# Fitting a minibinder to an Enterococcus helicase

How does a small protein grip a surface where oily, polar and charged groups lie side by side? This site on a helicase from Enterococcus mixes aromatic rings with amides, arginines and acidic side chains across helices, strands and loops. A binder has to cover nonpolar surface while offering new partners to the polar groups that it takes away from water.

The target sequence, possibly a single domain of the helicase: MKKVIVQYGGVSLNRLCQQLEENQIHLNAYANQLLRHPQLSLSADKQRAACVIVPLKELGLPQGGSLTEIFAAAPSYGLTCCTLEMALHFRLSYRQLANSTGLKSQGKAPAAAITIASVPLEKTDDFPKGFYVRRIDGVDWLRGYTCDARHQFAPDDLFLFQRRDPLSERLN

The starting minibinder, 67 residues long: MDFFRDRDRFFRNRDEREFFFRFWFNNALRDFEYGDRDFGDPNYRDRFSFEEFRRRYLEAYRDFLRD

Predicted starting complex, target first:
Amino acid sequence: MKKVIVQYGGVSLNRLCQQLEENQIHLNAYANQLLRHPQLSLSADKQRAACVIVPLKELGLPQGGSLTEIFAAAPSYGLTCCTLEMALHFRLSYRQLANSTGLKSQGKAPAAAITIASVPLEKTDDFPKGFYVRRIDGVDWLRGYTCDARHQFAPDDLFLFQRRDPLSERLN
Amino acid sequence: MDFFRDRDRFFRNRDEREFFFRFWFNNALRDFEYGDRDFGDPNYRDRFSFEEFRRRYLEAYRDFLRD
């Protein structure tokens, strides 16, 4: 697991979109759907979250799993979903992604990509589940994706989760 | 859900409307310029078809020009 602090909040959506453009971070059409959703929630105050980048094999998924199985596995490791706002701020601050080729991915999350775990805004599988990030031929992307219960993420696929429960941190 | 019809609810003033439309449209267009559509696992997708892009974005652009 790789530890990452995500600072977020106190920034309007229009300002975040300006920062994405200024940093030459490109978005796909599914990412645009997420940004336009009326339930996209932004925090008024600046906040900080302790997050981890974790491969699925370290979540007890040695053969990977569906998105549902991944989200079900995370709590036993003290992890919970991020938010869509956190994904925006994460992309702006996290510039260490390994470059990959521009070759098509065959409908799977590409190697060296990081999927930001977040609660889906819609129950339908036709709407994007959340964001993932990658670097393709030197270009930084913030991308949305769809999947259904039959899609299996690979054991080496990387997910960003936040540490669950500030109360657990108090009891340490 | 019809993505383009809900978009008008985001516009607060002219400057926000213009910036957000240009940002949104240009990003979607750049994605098509990076290559072929994904033909692999039908249970995971990260791209619109070009036909879906035309239907959703060009209608919104036409409506934006009328305002």
């Amino acid at each position: 697991m790789k530890k990452v602090i995500v600072q977020y909040g106190g920034v309007s959506l229009n300002r975040l979109c300006q920062q994405l453009e200024e940093n030459q971070i490109h978005l796909n059409a599914y990412a645009n759907q997420l940004l336009r959703h009326p339930q996209l929630s932004l925090s008024a105050d600046k906040q900080r979250a302790a997050c981890v980048i974790v491969p699925l094999k370290e979540l007890g998924l040695p053969q990977g799993g569906s998105l549902t199985e991944i989200f079900a596995a995370a709590p036993s490791y003290g992890l919970t979903c991020c938010t869509l706002e956190m994904a925006l701020h994460f992309r702006l601050s996290y510039r260490q992604l390994a470059n990959s080729t521009g070759l098509k991915s065959q409908g799977k999350a590409p190697a060296a990509a990081i999927t930001i775990a977040s609660v889906p805004l819609e129950k339908t599988d036709d709407f994007p589940k959340g964001f993932y990030v990658r670097r393709i031929d030197g270009v930084d992307w913030l991308r949305g994706y769809t999947c259904d219960a039959r899609h299996q993420f690979a054991p080496d696929d990387l997910f960003l989760f936040q540490r669950r429960d500030p109360l657990s941190e108090r009891l340490n | 859900m019809d993505f383009f019809r809900d978009r008008d609810r985001f516009f607060r003033n002219r400057d926000e409307r213009e910036f957000f439309f240009r940002f949104w449209f240009n990003n979607a267009l750049r994605d098509f310029e990076y290559g072929d559509r994904d033909f692999g696992d039908p249970n995971y997708r990260d791209r619109f078809s070009f036909e879906e892009f035309r239907r959703r974005y060009l209608e919104a652009y036409r409506d934006f020009l009328r305002d």

All structures and outcomes here were computed rather than measured, and real binding may differ. In each round, a script applied a set of edits to the best binder so far, the incumbent.

Round 1. The edits were F to E at position 4, D to N at 31 and D to E at 36. Predicted binding trailed that of the starting design. In the binder's first helix, D31 had rested against target N28 and W141 and formed a salt bridge with R143, which neutral asparagine cannot make. The other two positions, both in loops, had little contact. The variant could not be placed reliably, so the lost charge was only a possible cause.

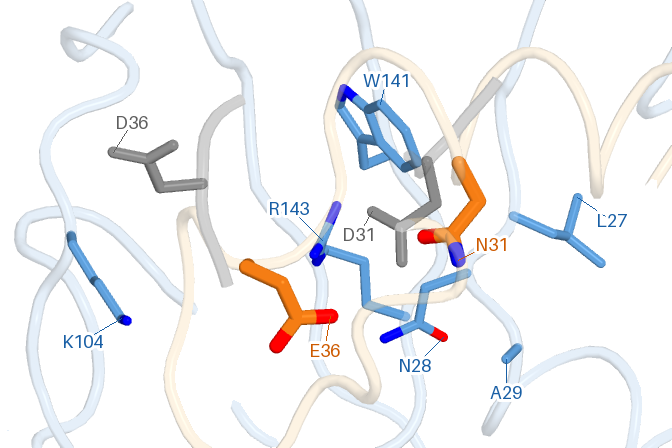
The edits D to N at 31 and D to E at 36, with old side chains in gray, new ones in orange, and target residues including N28, K104, W141 and R143 in blue. Dashes in these pictures mark polar contacts in a single prediction; the text follows the consensus of the predictions, so the two can differ.

Round 2. With F to L at position 19, N to Y at 27 and Y to E at 44, predicted affinity fell sharply. On the first helix, F19 had covered target C17 and Q18, and N27 had hydrogen-bonded to the backbone of target L27. The binder's loop residue Y44 had nestled among target Y145, H151 and F153. Those rings would plausibly be poor company for a charged glutamate, though no dependable pose emerged.

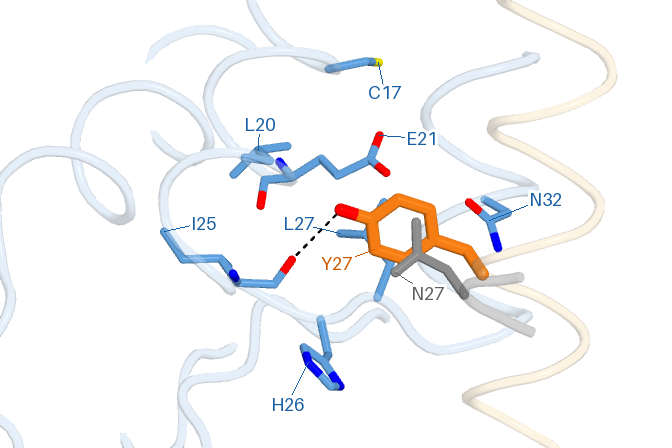
The edit N to Y at 27, near target E21, H26, L27 and N32.

Round 3. After D to N at position 38, Y to L at 44 and F to R at 48, computed affinity diminished versus the incumbent. Binder D38 had only grazed target S105, but F48, in the same loop, had lain against target A29, Y30 and Q33. Removing two well-placed rings may have been the cost, although the variant's placement was uncertain.

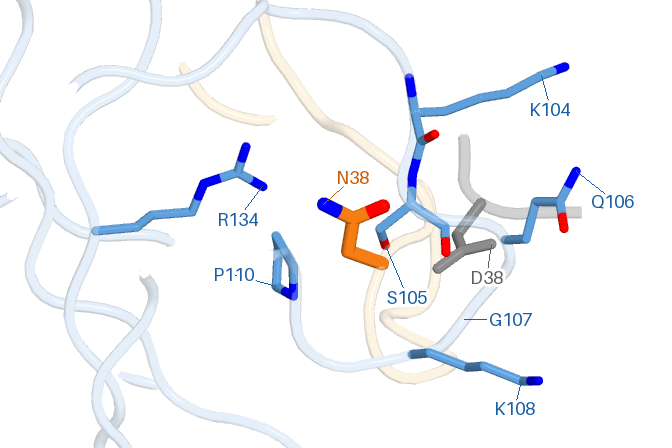
The edit D to N at 38, laid onto the earlier pose beside target K104, S105 and Q106.

Round 4. Applied to the starting design, D to S at position 8, A to L at 28 and R to E at 56 yielded a far tighter predicted binder. On the second helix, R56 had merely brushed target Q33, whereas E56 formed a salt bridge with target R36. Binder L28 made only light contact with target A29 and N32, and position 8 had no lasting partner before or after. Elsewhere, binder N27 moved its hydrogen bond from target L27 to N32. The charge reversal was an appealing explanation, but it was not tested alone. All three edits entered the new incumbent.

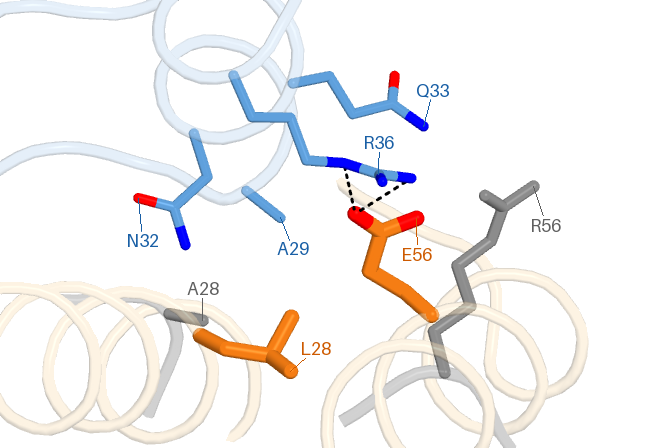
The edits R to E at 56 and A to L at 28, with target A29, N32, Q33 and R36.

Round 5. What F to D at position 23, F to T at 39 and R to M at 45 produced was much weaker modelled binding. The binder's helical F23 had pressed against target C17, E21 and L27, where aspartate would offer less nonpolar surface and might repel the glutamate. Binder R45 had hydrogen-bonded to target Y30, a role ill suited to methionine, while F39 had no regular partner. No trustworthy pose was found.

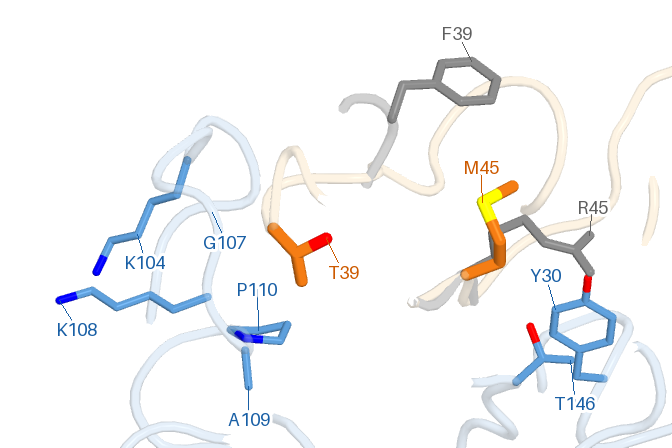
The edits R to M at 45 and F to T at 39, with target Y30, K108, P110 and T146.

Round 6. When introduced together, N to L at position 27, Y to R at 44 and R to E at 47 severely impaired predicted binding. Leucine could not reproduce the side-chain hydrogen bond from binder N27 to target N32, and arginine replaced a snug ring with a flexible, charged chain. Binder R47 had only skimmed target Y30 and R143. The new contacts could not be established.

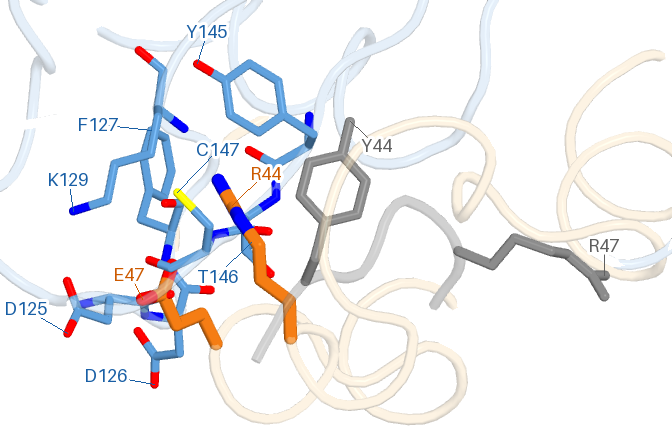
The edits Y to R at 44 and R to E at 47, laid onto the earlier pose with target F127, Y145, T146 and C147.

Round 7. The variant carried F to Y at position 19, Y to I at 34 and D to Q at 46. Its expected binding lagged far behind the incumbent's. Binder loop residue D46 had been a polar hub, with a salt bridge to target R143, a hydrogen bond to Y132 and backbone hydrogen bonds to N28 and R143. Longer, uncharged glutamine may have upset that network. However, binder F19 had also packed on a target helix and Y34 on target W141, and the pose was unresolved.

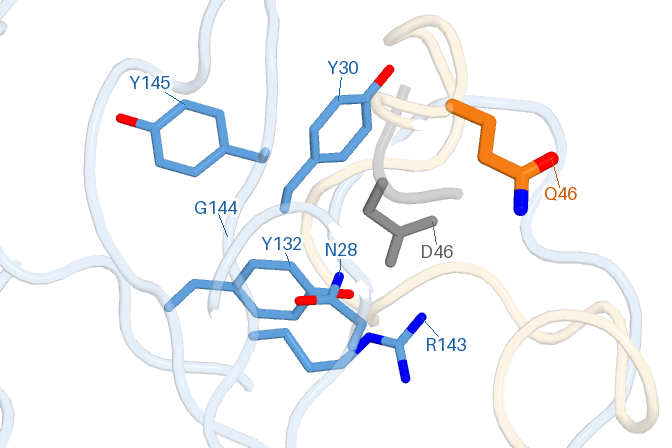
The edit D to Q at 46, laid onto the earlier pose among target N28, Y132, R143 and Y145.

Round 8. With Y to H at position 34, Y to L at 44 and F to G at 48, predicted affinity dropped steeply. Binder H34 lost hold of target W141, and L44 kept target H151 and F153 but not G107 or Y145. Binder G48 made a backbone hydrogen bond to target Y30 but had no side chain to pack with. Thinner packing along this loop probably outweighed the new bonding.

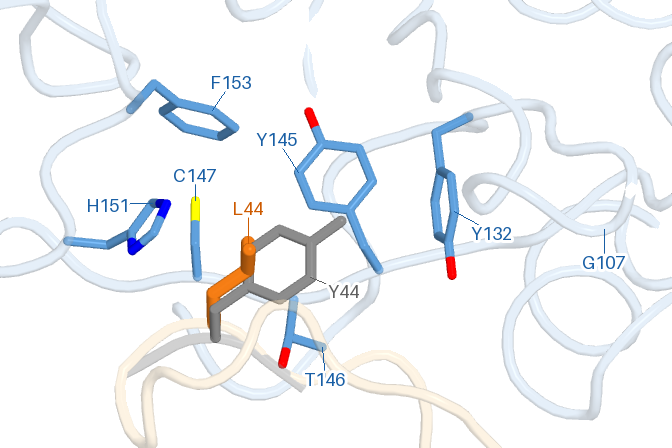
The edit Y to L at 44, with target G107, Y145, H151 and F153.

Round 9. Following F to L at position 3, Y to H at 34 and E to D at 56, computed affinity was greatly diminished. Target R36 lost both its packing against the binder's opening loop at position 3 and its salt bridge to position 56. Binder H34 scarcely reached target W141. Aspartate has glutamate's charge but is one carbon shorter, which suggested that the bridge also depended on reach.

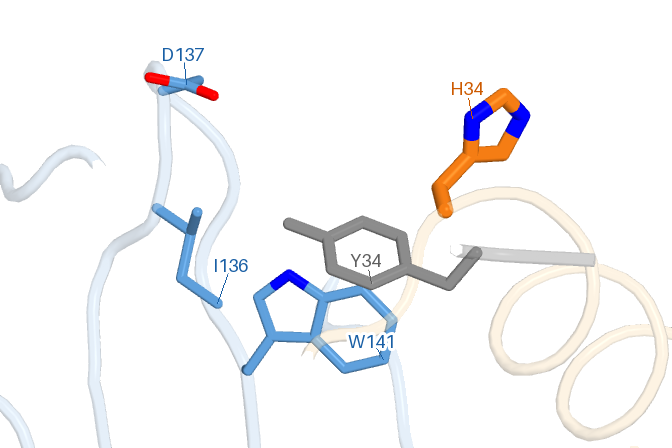
The edit Y to H at 34, beside target I136, D137 and W141.

Round 10. Applying Y to H at position 34, F to P at 39 and Y to L at 44 yielded a looser predicted binder. The pose shifted, and neither H34 nor L44 kept the packing of the tyrosine it replaced. Binder P39 found target G102, and binder D38 paired with target R143, but these gains apparently fell short of compensating.

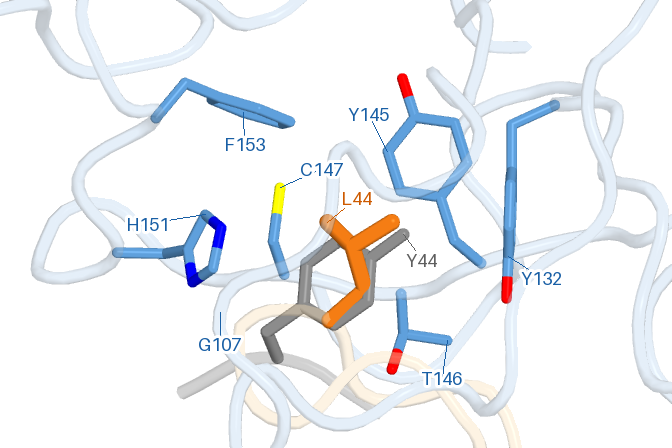
The edit Y to L at 44, with target Y132, Y145, C147, H151 and F153.

Round 11. Together, W to F at position 24, P to R at 42 and F to L at 50 produced tighter modelled binding. On the first helix, F24 preserved tryptophan's contacts with target N32 and R36 and added L35, so the smaller ring may have fitted this helical surface better. Binder R42 gained a glancing contact with target D148, and position 50 still had no steady partner. The binder's opening loop also gained packing on target L13 and P38. No edit was isolated, and all three were carried into the new incumbent.

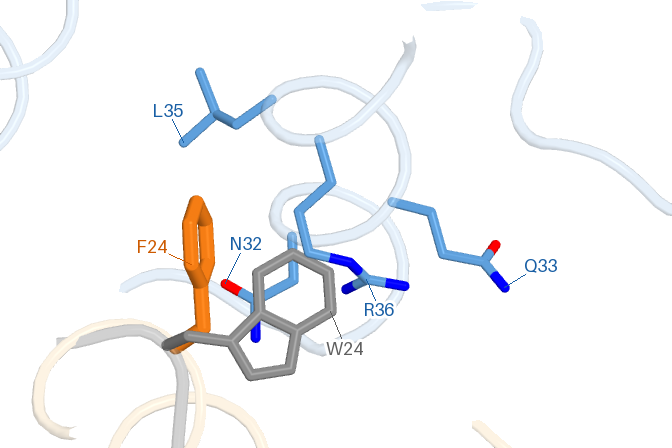
The edit W to F at 24, with target N32, Q33, L35 and R36.

Round 12. Introducing N to R at position 26, N to S at 27 and F to M at 48 greatly impaired predicted binding. Binder R26 gained a salt bridge with target E21, but the shorter S27 lost target N32, M48 left the patch around target Y30, and the binder moved. An extra charge pair was seemingly a poor trade for those contacts.

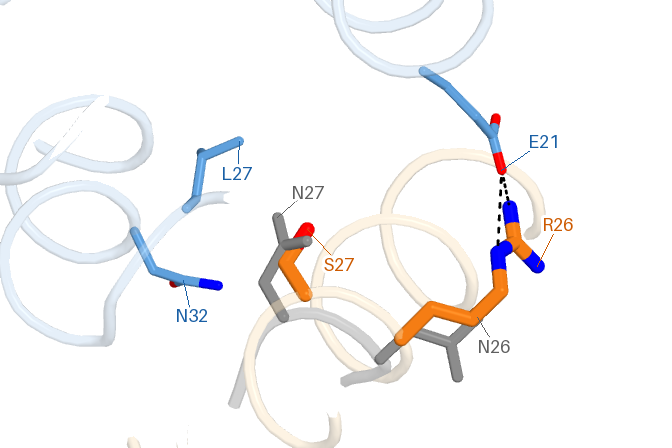
The edits N to S at 27 and N to R at 26, with target E21, L27 and N32.

Round 13. The edits were F to L at position 3, Y to P at 34 and F to Y at 48. Computed binding fell far short of the incumbent's. The original rings had rested on target R36, W141 and the Y30 patch, respectively. Proline may have distorted the loop, and tyrosine's hydroxyl may have been awkward to bury, but without a reliable pose both remained guesses.

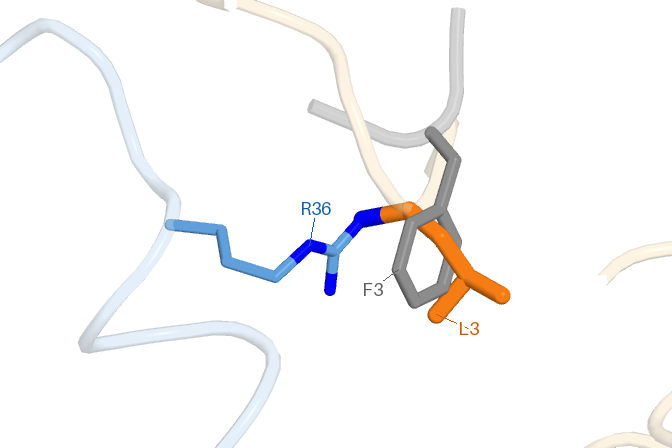
The edit F to L at 3, beside target R36.

Round 14. With F to L at position 20, N to S at 27 and F to M at 48, expected affinity went far down. On the binder's first helix, L20 kept target C17 but lost N14. Binder S27 retained a hydrogen bond to target N32 without asparagine's packing, and M48 came away in a shifted pose. Preserving that bond was apparently not enough.

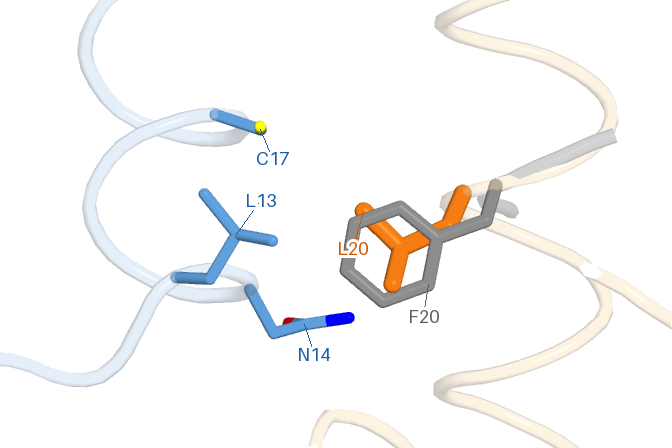
The edit F to L at 20, with target L13, N14 and C17.

Round 15. After G to D at position 40, Y to L at 44 and F to M at 48, predicted affinity was much reduced. This time M48 kept phenylalanine's partners, while L44 held target C147, H151 and F153 but lost G107, K108 and Y145. That smaller footprint was one likely cost. Position 40 had no lasting contact either way, though replacing glycine could have constrained the loop.

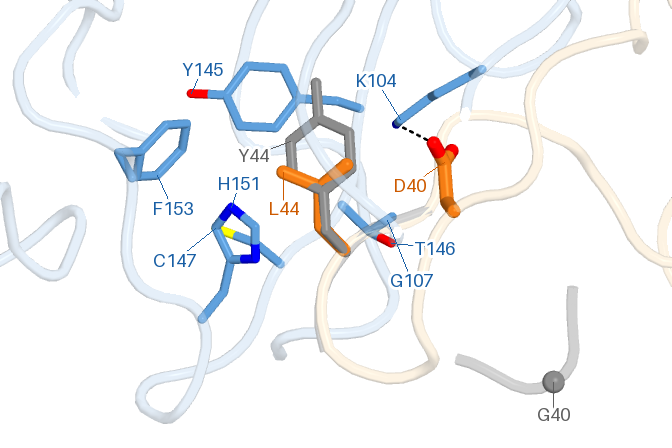
The edits Y to L at 44 and G to D at 40, with target K104, Y145, H151 and F153.

Round 16. Applied to the incumbent, F to L at position 20, Y to H at 34 and N to S at 43 yielded a far looser modelled binder. The edited positions lost target N14, W141 and the D148 and H151 pair, respectively. Binder N43 had bonded to target D148 backbone to backbone. Serine has the same backbone atoms, so that bond's loss probably reflected the accompanying shift in pose.

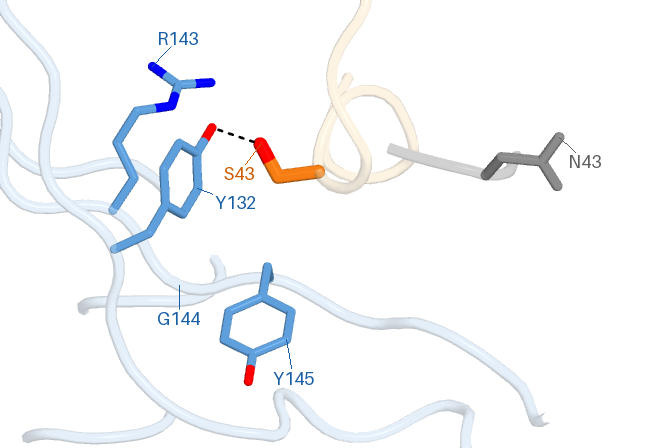
The edit N to S at 43, with the old binder laid onto the new pose near target Y132, R143, G144 and Y145.

Round 17. What F to L at position 20, N to D at 43 and Y to L at 44 produced was far weaker predicted binding. As the binder shifted, its L20 again lost target N14, D43 disengaged, and L44 left the aromatic cluster for target A29. Repulsion between the new aspartate and target D148 may have helped dislodge the loop.

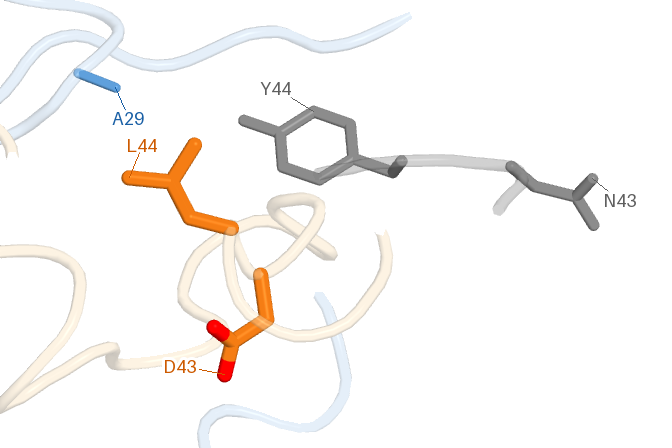
The edits Y to L at 44 and N to D at 43, with the old binder laid onto the new pose near target A29.

The best design overall came from round 11 and combined that round's edits with those of round 4. It had a confidently modelled interface and was predicted to bind far better than the start.

Its sequence: MDFFRDRSRFFRNRDEREFFFRFFFNNLLRDFEYGDRDFGDRNYRDRFSLEEFRREYLEAYRDFLRD

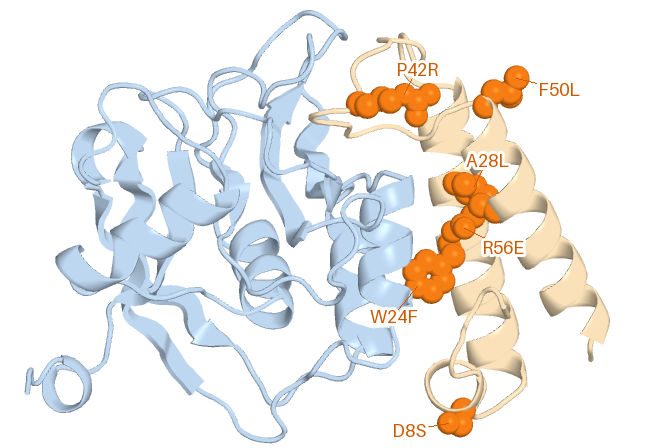
The final complex, with the target in pale blue, the binder in pale orange and side chains that differ from the start as orange spheres.

Along the binder's first helix, the predictions favored broad nonpolar side chains: F19, F20 and F23 around target C17, and F24 against target N32, L35 and R36. The amide of binder N27 supplied both packing and a hydrogen bond. Target R36 appeared best served by a ring at binder position 3 and an acid with glutamate's reach at 56.

In the binder's central loop, they favored Y34 on target W141, Y44 among target Y145, H151 and F153, and F48 on the target's Y30 patch. Short polar side chains completed the fit, with neutral N43 beside target D148 and acidic D46 paired with target R143. Since edits always came in groups, each preference remained an inference. The things to avoid, by these predictions, were trading the loop's contacting rings for smaller, flexible or charged residues, shortening the side chains at 27 or 56, and giving up established packing for a new salt bridge.